Minibinder design against a Pedobacter sigma-70 factor

The target was an RNA polymerase sigma-70 factor from Pedobacter.

Target sequence: MSANLPYNDQQLILLLKQDSKDAFGEIYGRYQTLLFLFAVKKLQDEEAAKDIVQEVFISLWNNRATLIDSAPLAPYLYRSVLNKVLNIFRGKGVTDEYIASLQHSLNSNSNLSADYLVREKDISAMIELEISNLPDKMREVFELRRKMYLSNKEIALKLNLSEHTVATQMKNALKILRKRLGSAIFSVYFINL

Starting binder: SYEDLSDKESKAVLTKLYMEGNLKEMVKALRVRYRKRGYSKKEINAFISMFREYYGLPEDDDQ

All structures and binding effects here were computed, and would need experiments to confirm them.

1. The first swap was Y39H, in a binder loop where Tyr39 rested against the target's Leu193. The variant was predicted to bind about as well as the starting design, which remained the incumbent. His39 still lay against Leu193 and also hydrogen-bonded to its backbone, suggesting that either ring could serve here.

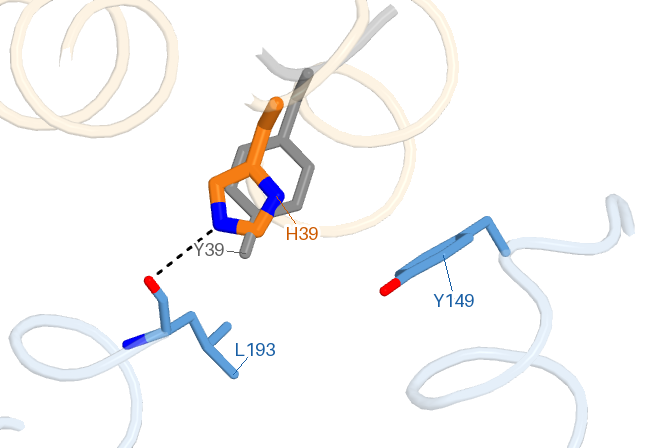
Y39H near target Tyr149 and Leu193, with the old side chain gray, the new one orange and target residues blue. Each close-up shows one of several predicted models, with close polar atoms joined by dashes; the text counts only contacts that most of the models share.

2. Y54F removed a hydroxyl from the binder's third helix. Tyr54 had sat among the target's Leu174, Leu177, Arg178 and Phe186, hydrogen-bonding to the Gly182 backbone. Predicted affinity increased, and the variant became the incumbent. Phe54 gave up the bond to Gly182, but kept the other neighbors and reached the target's Phe190. This largely greasy pocket probably suited a plain ring better than one with a polar group to bury.

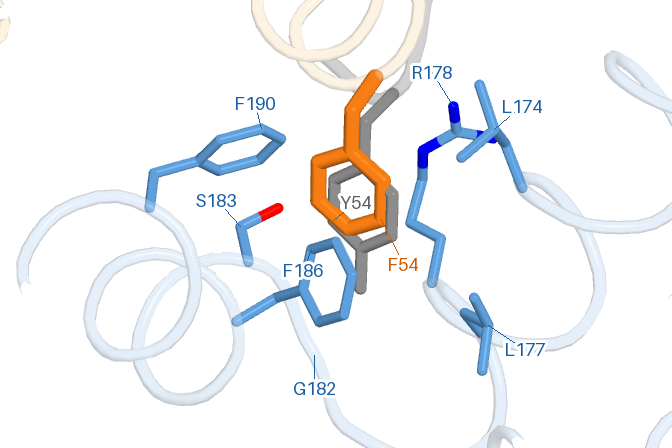
Y54F among target Leu174, Leu177, Arg178, Gly182, Phe186 and Phe190.

3. K8R/R33L changed Lys8 in the binder's first helix, which had no steady partner, and Arg33 in its second, which hydrogen-bonded to the backbone of target Ile191. The pair appeared inconsequential for predicted binding and was set aside. Arg8 formed a salt bridge with the target's Glu26 but approached its like-charged Arg30. Leu33 only grazed Ile191, while the binder's Arg37 took over the backbone bond, perhaps covering the loss.

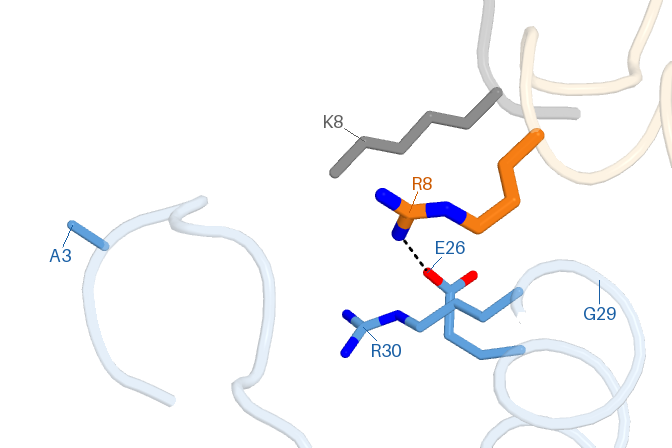
K8R near target Glu26, Gly29 and Arg30.

4. K42R altered a lysine in the binder's third helix that formed a salt bridge with target Glu154. The modelled complex was about equally stable, so Lys42 stayed. Arg42 preserved the bridge and added a hydrogen bond to the backbone of target Tyr149. Either positive side chain seemed adequate.

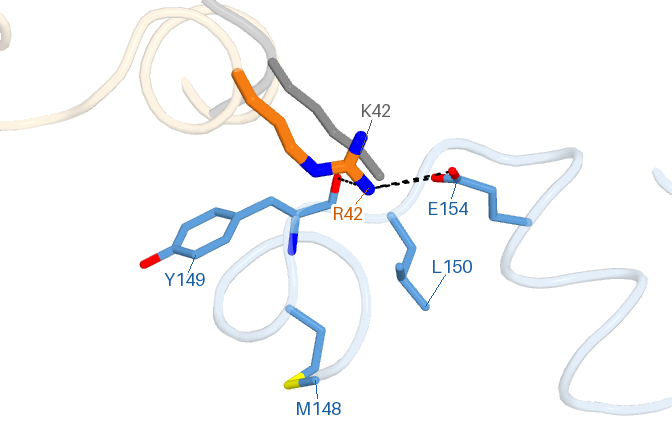
K42R beside target Tyr149 and Glu154.

5. Y18H/Y39G replaced two binder tyrosines. Tyr18, in the first helix, touched the target's Phe36, Glu46, Ser183, Ala184 and Ser187, with hydrogen bonds to Glu46 and the Ser183 and Ala184 backbone. Tyr39 packed against target Leu193 and bonded to its backbone. Computed binding came out stronger than for the incumbent, and both swaps were carried forward. His18 retained only Ser187, and Gly39 had no steady contact. Elsewhere, binder Lys42 gained target Tyr149, Met50 gained Arg145, and Phe54 traded Leu177 for Ser183. The third helix may have settled more comfortably, but the contacts did not clearly explain the gain, and neither swap could be credited alone.

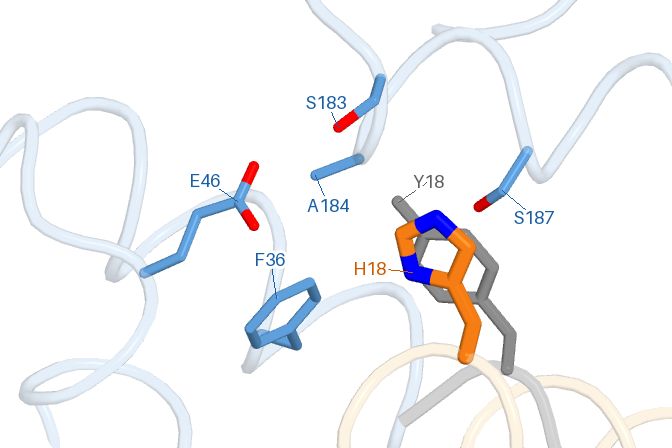
Y18H with target Phe36, Glu46, Ser183, Ala184 and Ser187.

6. K8R was then tried alone. In the new incumbent, the binder's Lys8 paired with target Glu26 and lay close to target Arg30. The variant probably bound about equally well, according to the prediction, and was not kept. Arg8 made no steady contact. With this salt bridge coming and going to little effect here and in round 3, it looked peripheral.

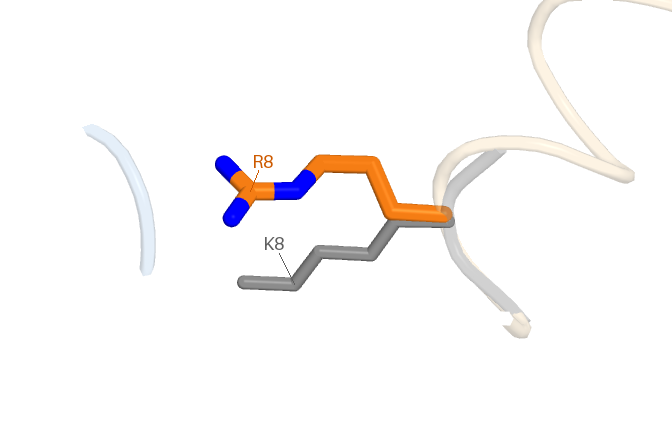
K8R, with the old binder laid onto the new pose and no target residue near enough to draw.

7. L30G/Y34F changed the binder's second helix, where Leu30 brushed the target's Phe190 and Ile191, and Tyr34 hydrogen-bonded to the Phe190 backbone while packing against Leu193. Predicted affinity fell sharply, and the pair was dropped. Phe34 still touched Leu193 but could not make the bond. The binder shifted, its Lys42 losing target Glu154 and its Phe47 losing Tyr149 and Leu193. The missing hydroxyl could have been responsible, as could glycine, which tends to weaken a helix and leave a cavity.

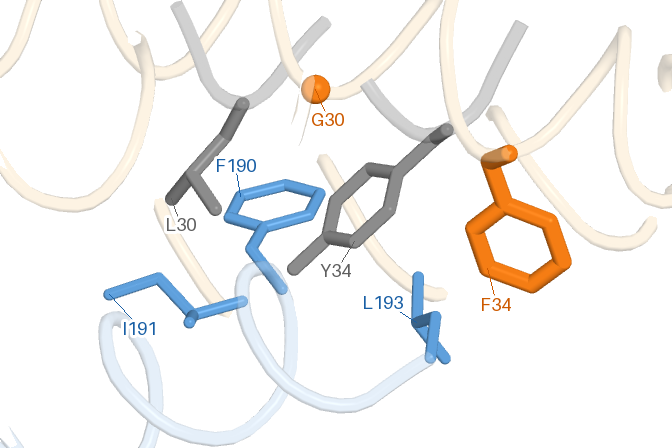
Y34F and L30G near target Phe190, Ile191 and Leu193.

8. R37E/F51L replaced Arg37, a second-helix binder residue bonded to the backbone of target Leu193, and Phe51, which packed from the third helix against target Phe190. The pair appeared severely detrimental to predicted binding and was discarded. No reliable placement of the binder emerged, so there were no new contacts to interpret. Glutamate cannot donate hydrogen bonds as arginine does, and leucine offers less surface than phenylalanine, so either might have hurt.

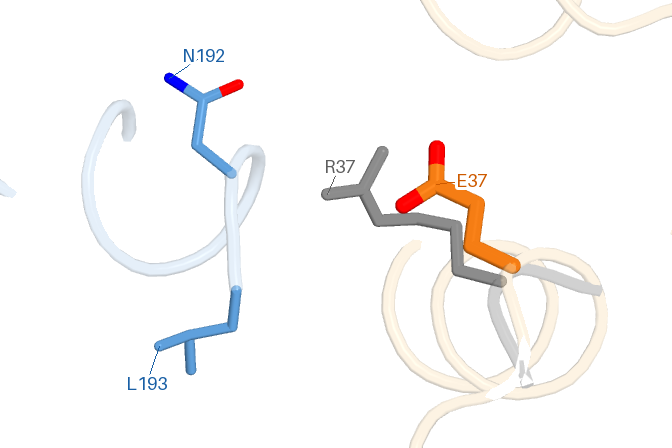
R37E near target Asn192 and Leu193, with the variant laid onto the earlier design's pose.

9. Y55I took a ring from the binder's third helix, where Tyr55 lay against the target's Ser183 and Phe190 and hydrogen-bonded to the Ser183 backbone. The modelled complex was less stable, and tyrosine stayed. Ile55 lost those contacts and merely skimmed target Arg178. A short, branched side chain apparently could not stand in for the ring and its hydroxyl.

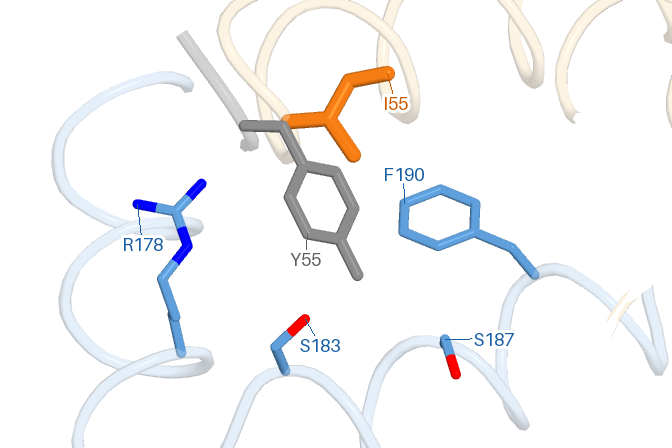
Y55I with target Arg178, Ser183, Ser187 and Phe190.

10. K42W/E43N changed neighboring binder residues that both leaned on target Tyr149, with Lys42 also bridging to Glu154. Computed binding came out weaker than for the incumbent, which stood. Both new residues touched Tyr149, and Trp42 reached target Leu193, but the salt bridge was gone. Binder Ala46 also slipped off Tyr149, and Met50 off target Arg146. Losing the charge pair was a plausible cause, though the swaps were not separated.

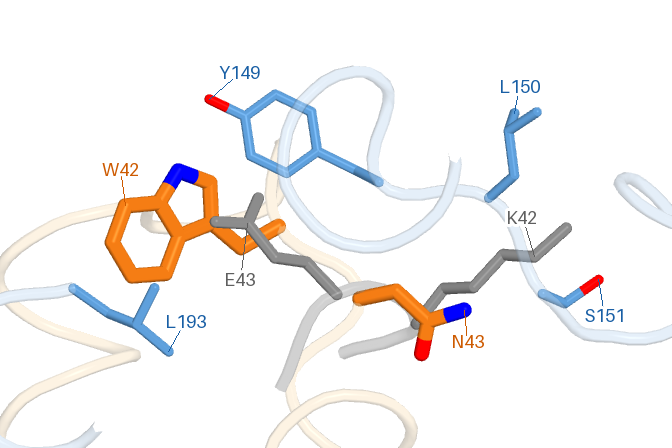
K42W and E43N near target Tyr149 and Leu193, with the old binder laid onto the new pose.

11. F47L/F54W altered two rings on the binder's third helix. Phe47 touched the target's Arg146, Tyr149 and Leu193, while Phe54 contacted Leu174, Arg178, Ser183, Phe186 and Phe190. The variant was predicted to bind far worse and was not retained. Leu47 lost Arg146, whereas Trp54 kept the old partners and added Leu177. Binder Lys42 came away from Tyr149, Met50 from Arg145 and Tyr55 from Phe190. Leucine may have underfilled its site, or tryptophan may have crowded its neighbors.

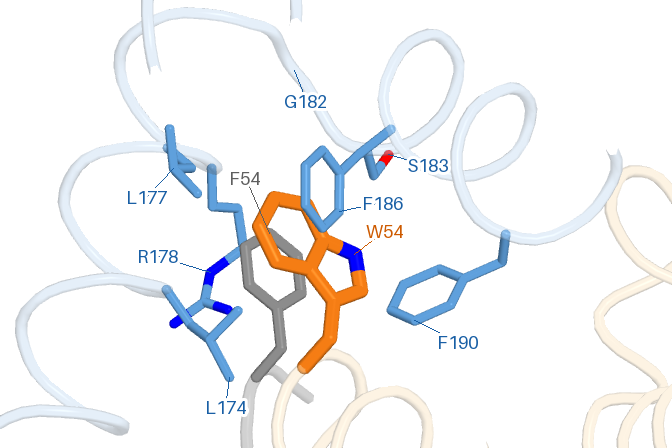
F54W among target Leu174, Leu177, Arg178, Ser183, Phe186 and Phe190.

12. H18I/F47L combined the same change at binder Phe47 with a swap of His18, which touched only target Ser187. Predicted affinity decreased steeply, leaving the incumbent in place. Ile18 extended its packing to the target's Ala184 and Ile191, though binder Met26 lost Ile191. As in round 11, Leu47 missed Arg146, Lys42 left Tyr149 and Met50 left Arg145. The repetition cast suspicion on F47L, although it was never tested alone.

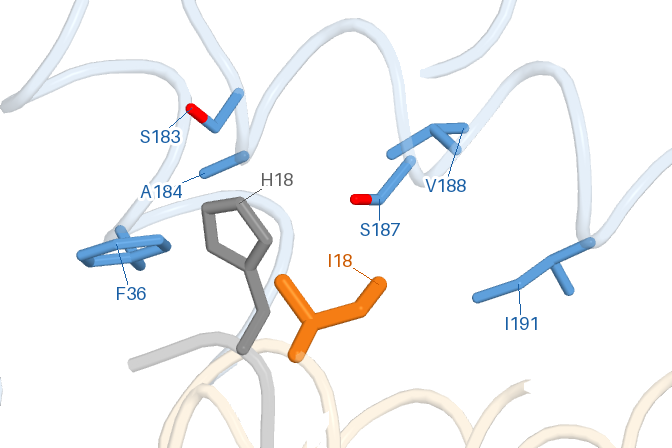
H18I near target Ala184, Ser187 and Ile191.

13. E20Q/E53Q neutralized two binder glutamates. Glu20, in the first helix, hardly reached target Lys50. Glu53, in the third, packed against the target's Lys171 and Leu174 and bonded to the Lys171 backbone. The pair made little difference to predicted binding and was not adopted. Gln20 had no steady partner, and Gln53 kept only Leu174, suggesting that neither charge contributed much.

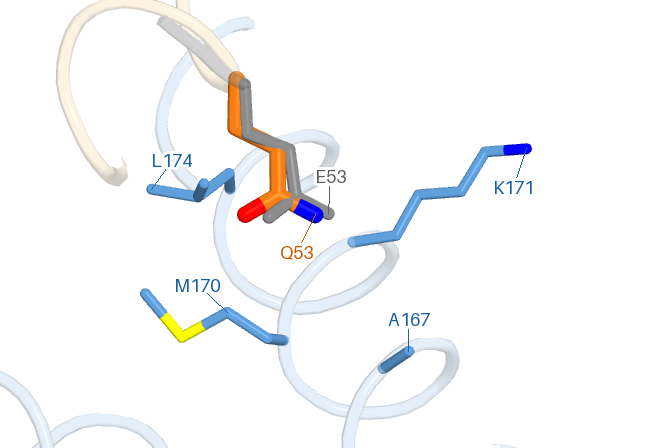
E53Q near target Met170, Lys171 and Leu174.

14. F54M/Y55F changed binder Phe54, in the pocket around target Leu174 and Phe186, and Tyr55, which packed against Ser183 and Phe190 and bonded to the Ser183 backbone. The modelled complex was much less stable, and the incumbent held. Met54 retained most of the pocket contacts. Phe55 kept its packing and added target Ser187, but lacked the hydrogen bond. That loss, or the exchange of a rigid ring for flexible methionine, could have accounted for the drop.

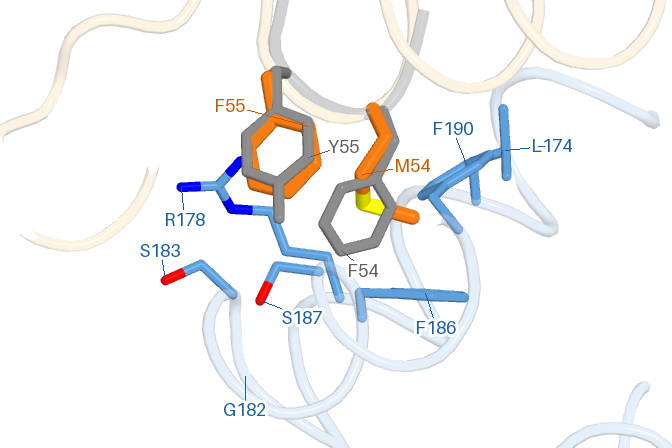
F54M and Y55F with target Leu174, Arg178, Ser183, Phe186, Ser187 and Phe190.

15. Y55T put a small polar residue in place of binder Tyr55, the partner of target Ser183 and Phe190. Computed binding came out far weaker than for the incumbent, and the swap was dropped. Thr55 made no steady contact, while binder Met26 lost target Ile191 and Glu53 lost Leu174. A hydroxyl was apparently of little use without the ring to position it and supply the packing.

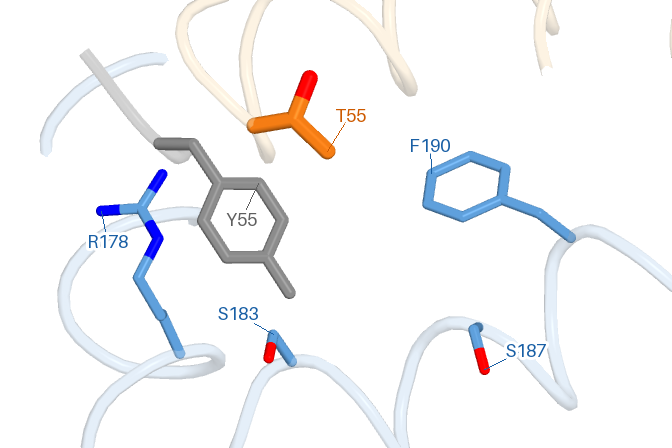
Y55T with target Arg178, Ser183, Ser187 and Phe190.

The best design was the incumbent from round 5, carrying Y18H/Y39G/Y54F. It was predicted to bind far better than the starting design, with a confidently modelled interface.

Final binder: SYEDLSDKESKAVLTKLHMEGNLKEMVKALRVRYRKRGGSKKEINAFISMFREFYGLPEDDDQ

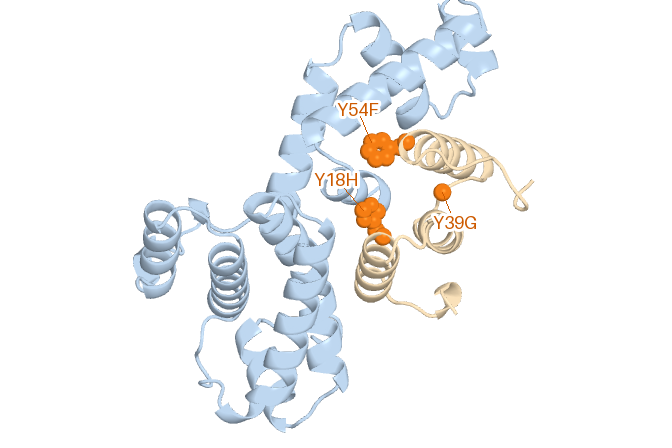
The final complex, with the target pale blue, the binder pale orange and the side chains that differ from the start as orange spheres.

The predictions favored a binder whose third helix laid aromatic rings against the target. The clearest preferences were phenylalanine at binder position 54, in the pocket formed by target Leu174, Phe186 and Phe190, and tyrosine at 55, packing against Phe190 and bonding to the Ser183 backbone. Paired swaps suggested, less directly, keeping binder Phe47 against target Arg146 and Tyr149, Phe51 against Phe190, Leu30 in the second helix, and Tyr34 and Arg37 as donors to the backbone of Phe190 and Leu193. Binder position 42 accepted lysine or arginine opposite target Glu154, and histidine at 18 with glycine at 39 was favored as a pair. Binder positions 8, 20, 33 and 53 tolerated the swaps tried.

The predictions argued against short side chains at binder position 55 and, more tentatively, against shrinking Phe47, removing the charge at 42 or giving up the backbone bonds from 34 and 37. Extra contacts alone did not mean better predicted binding.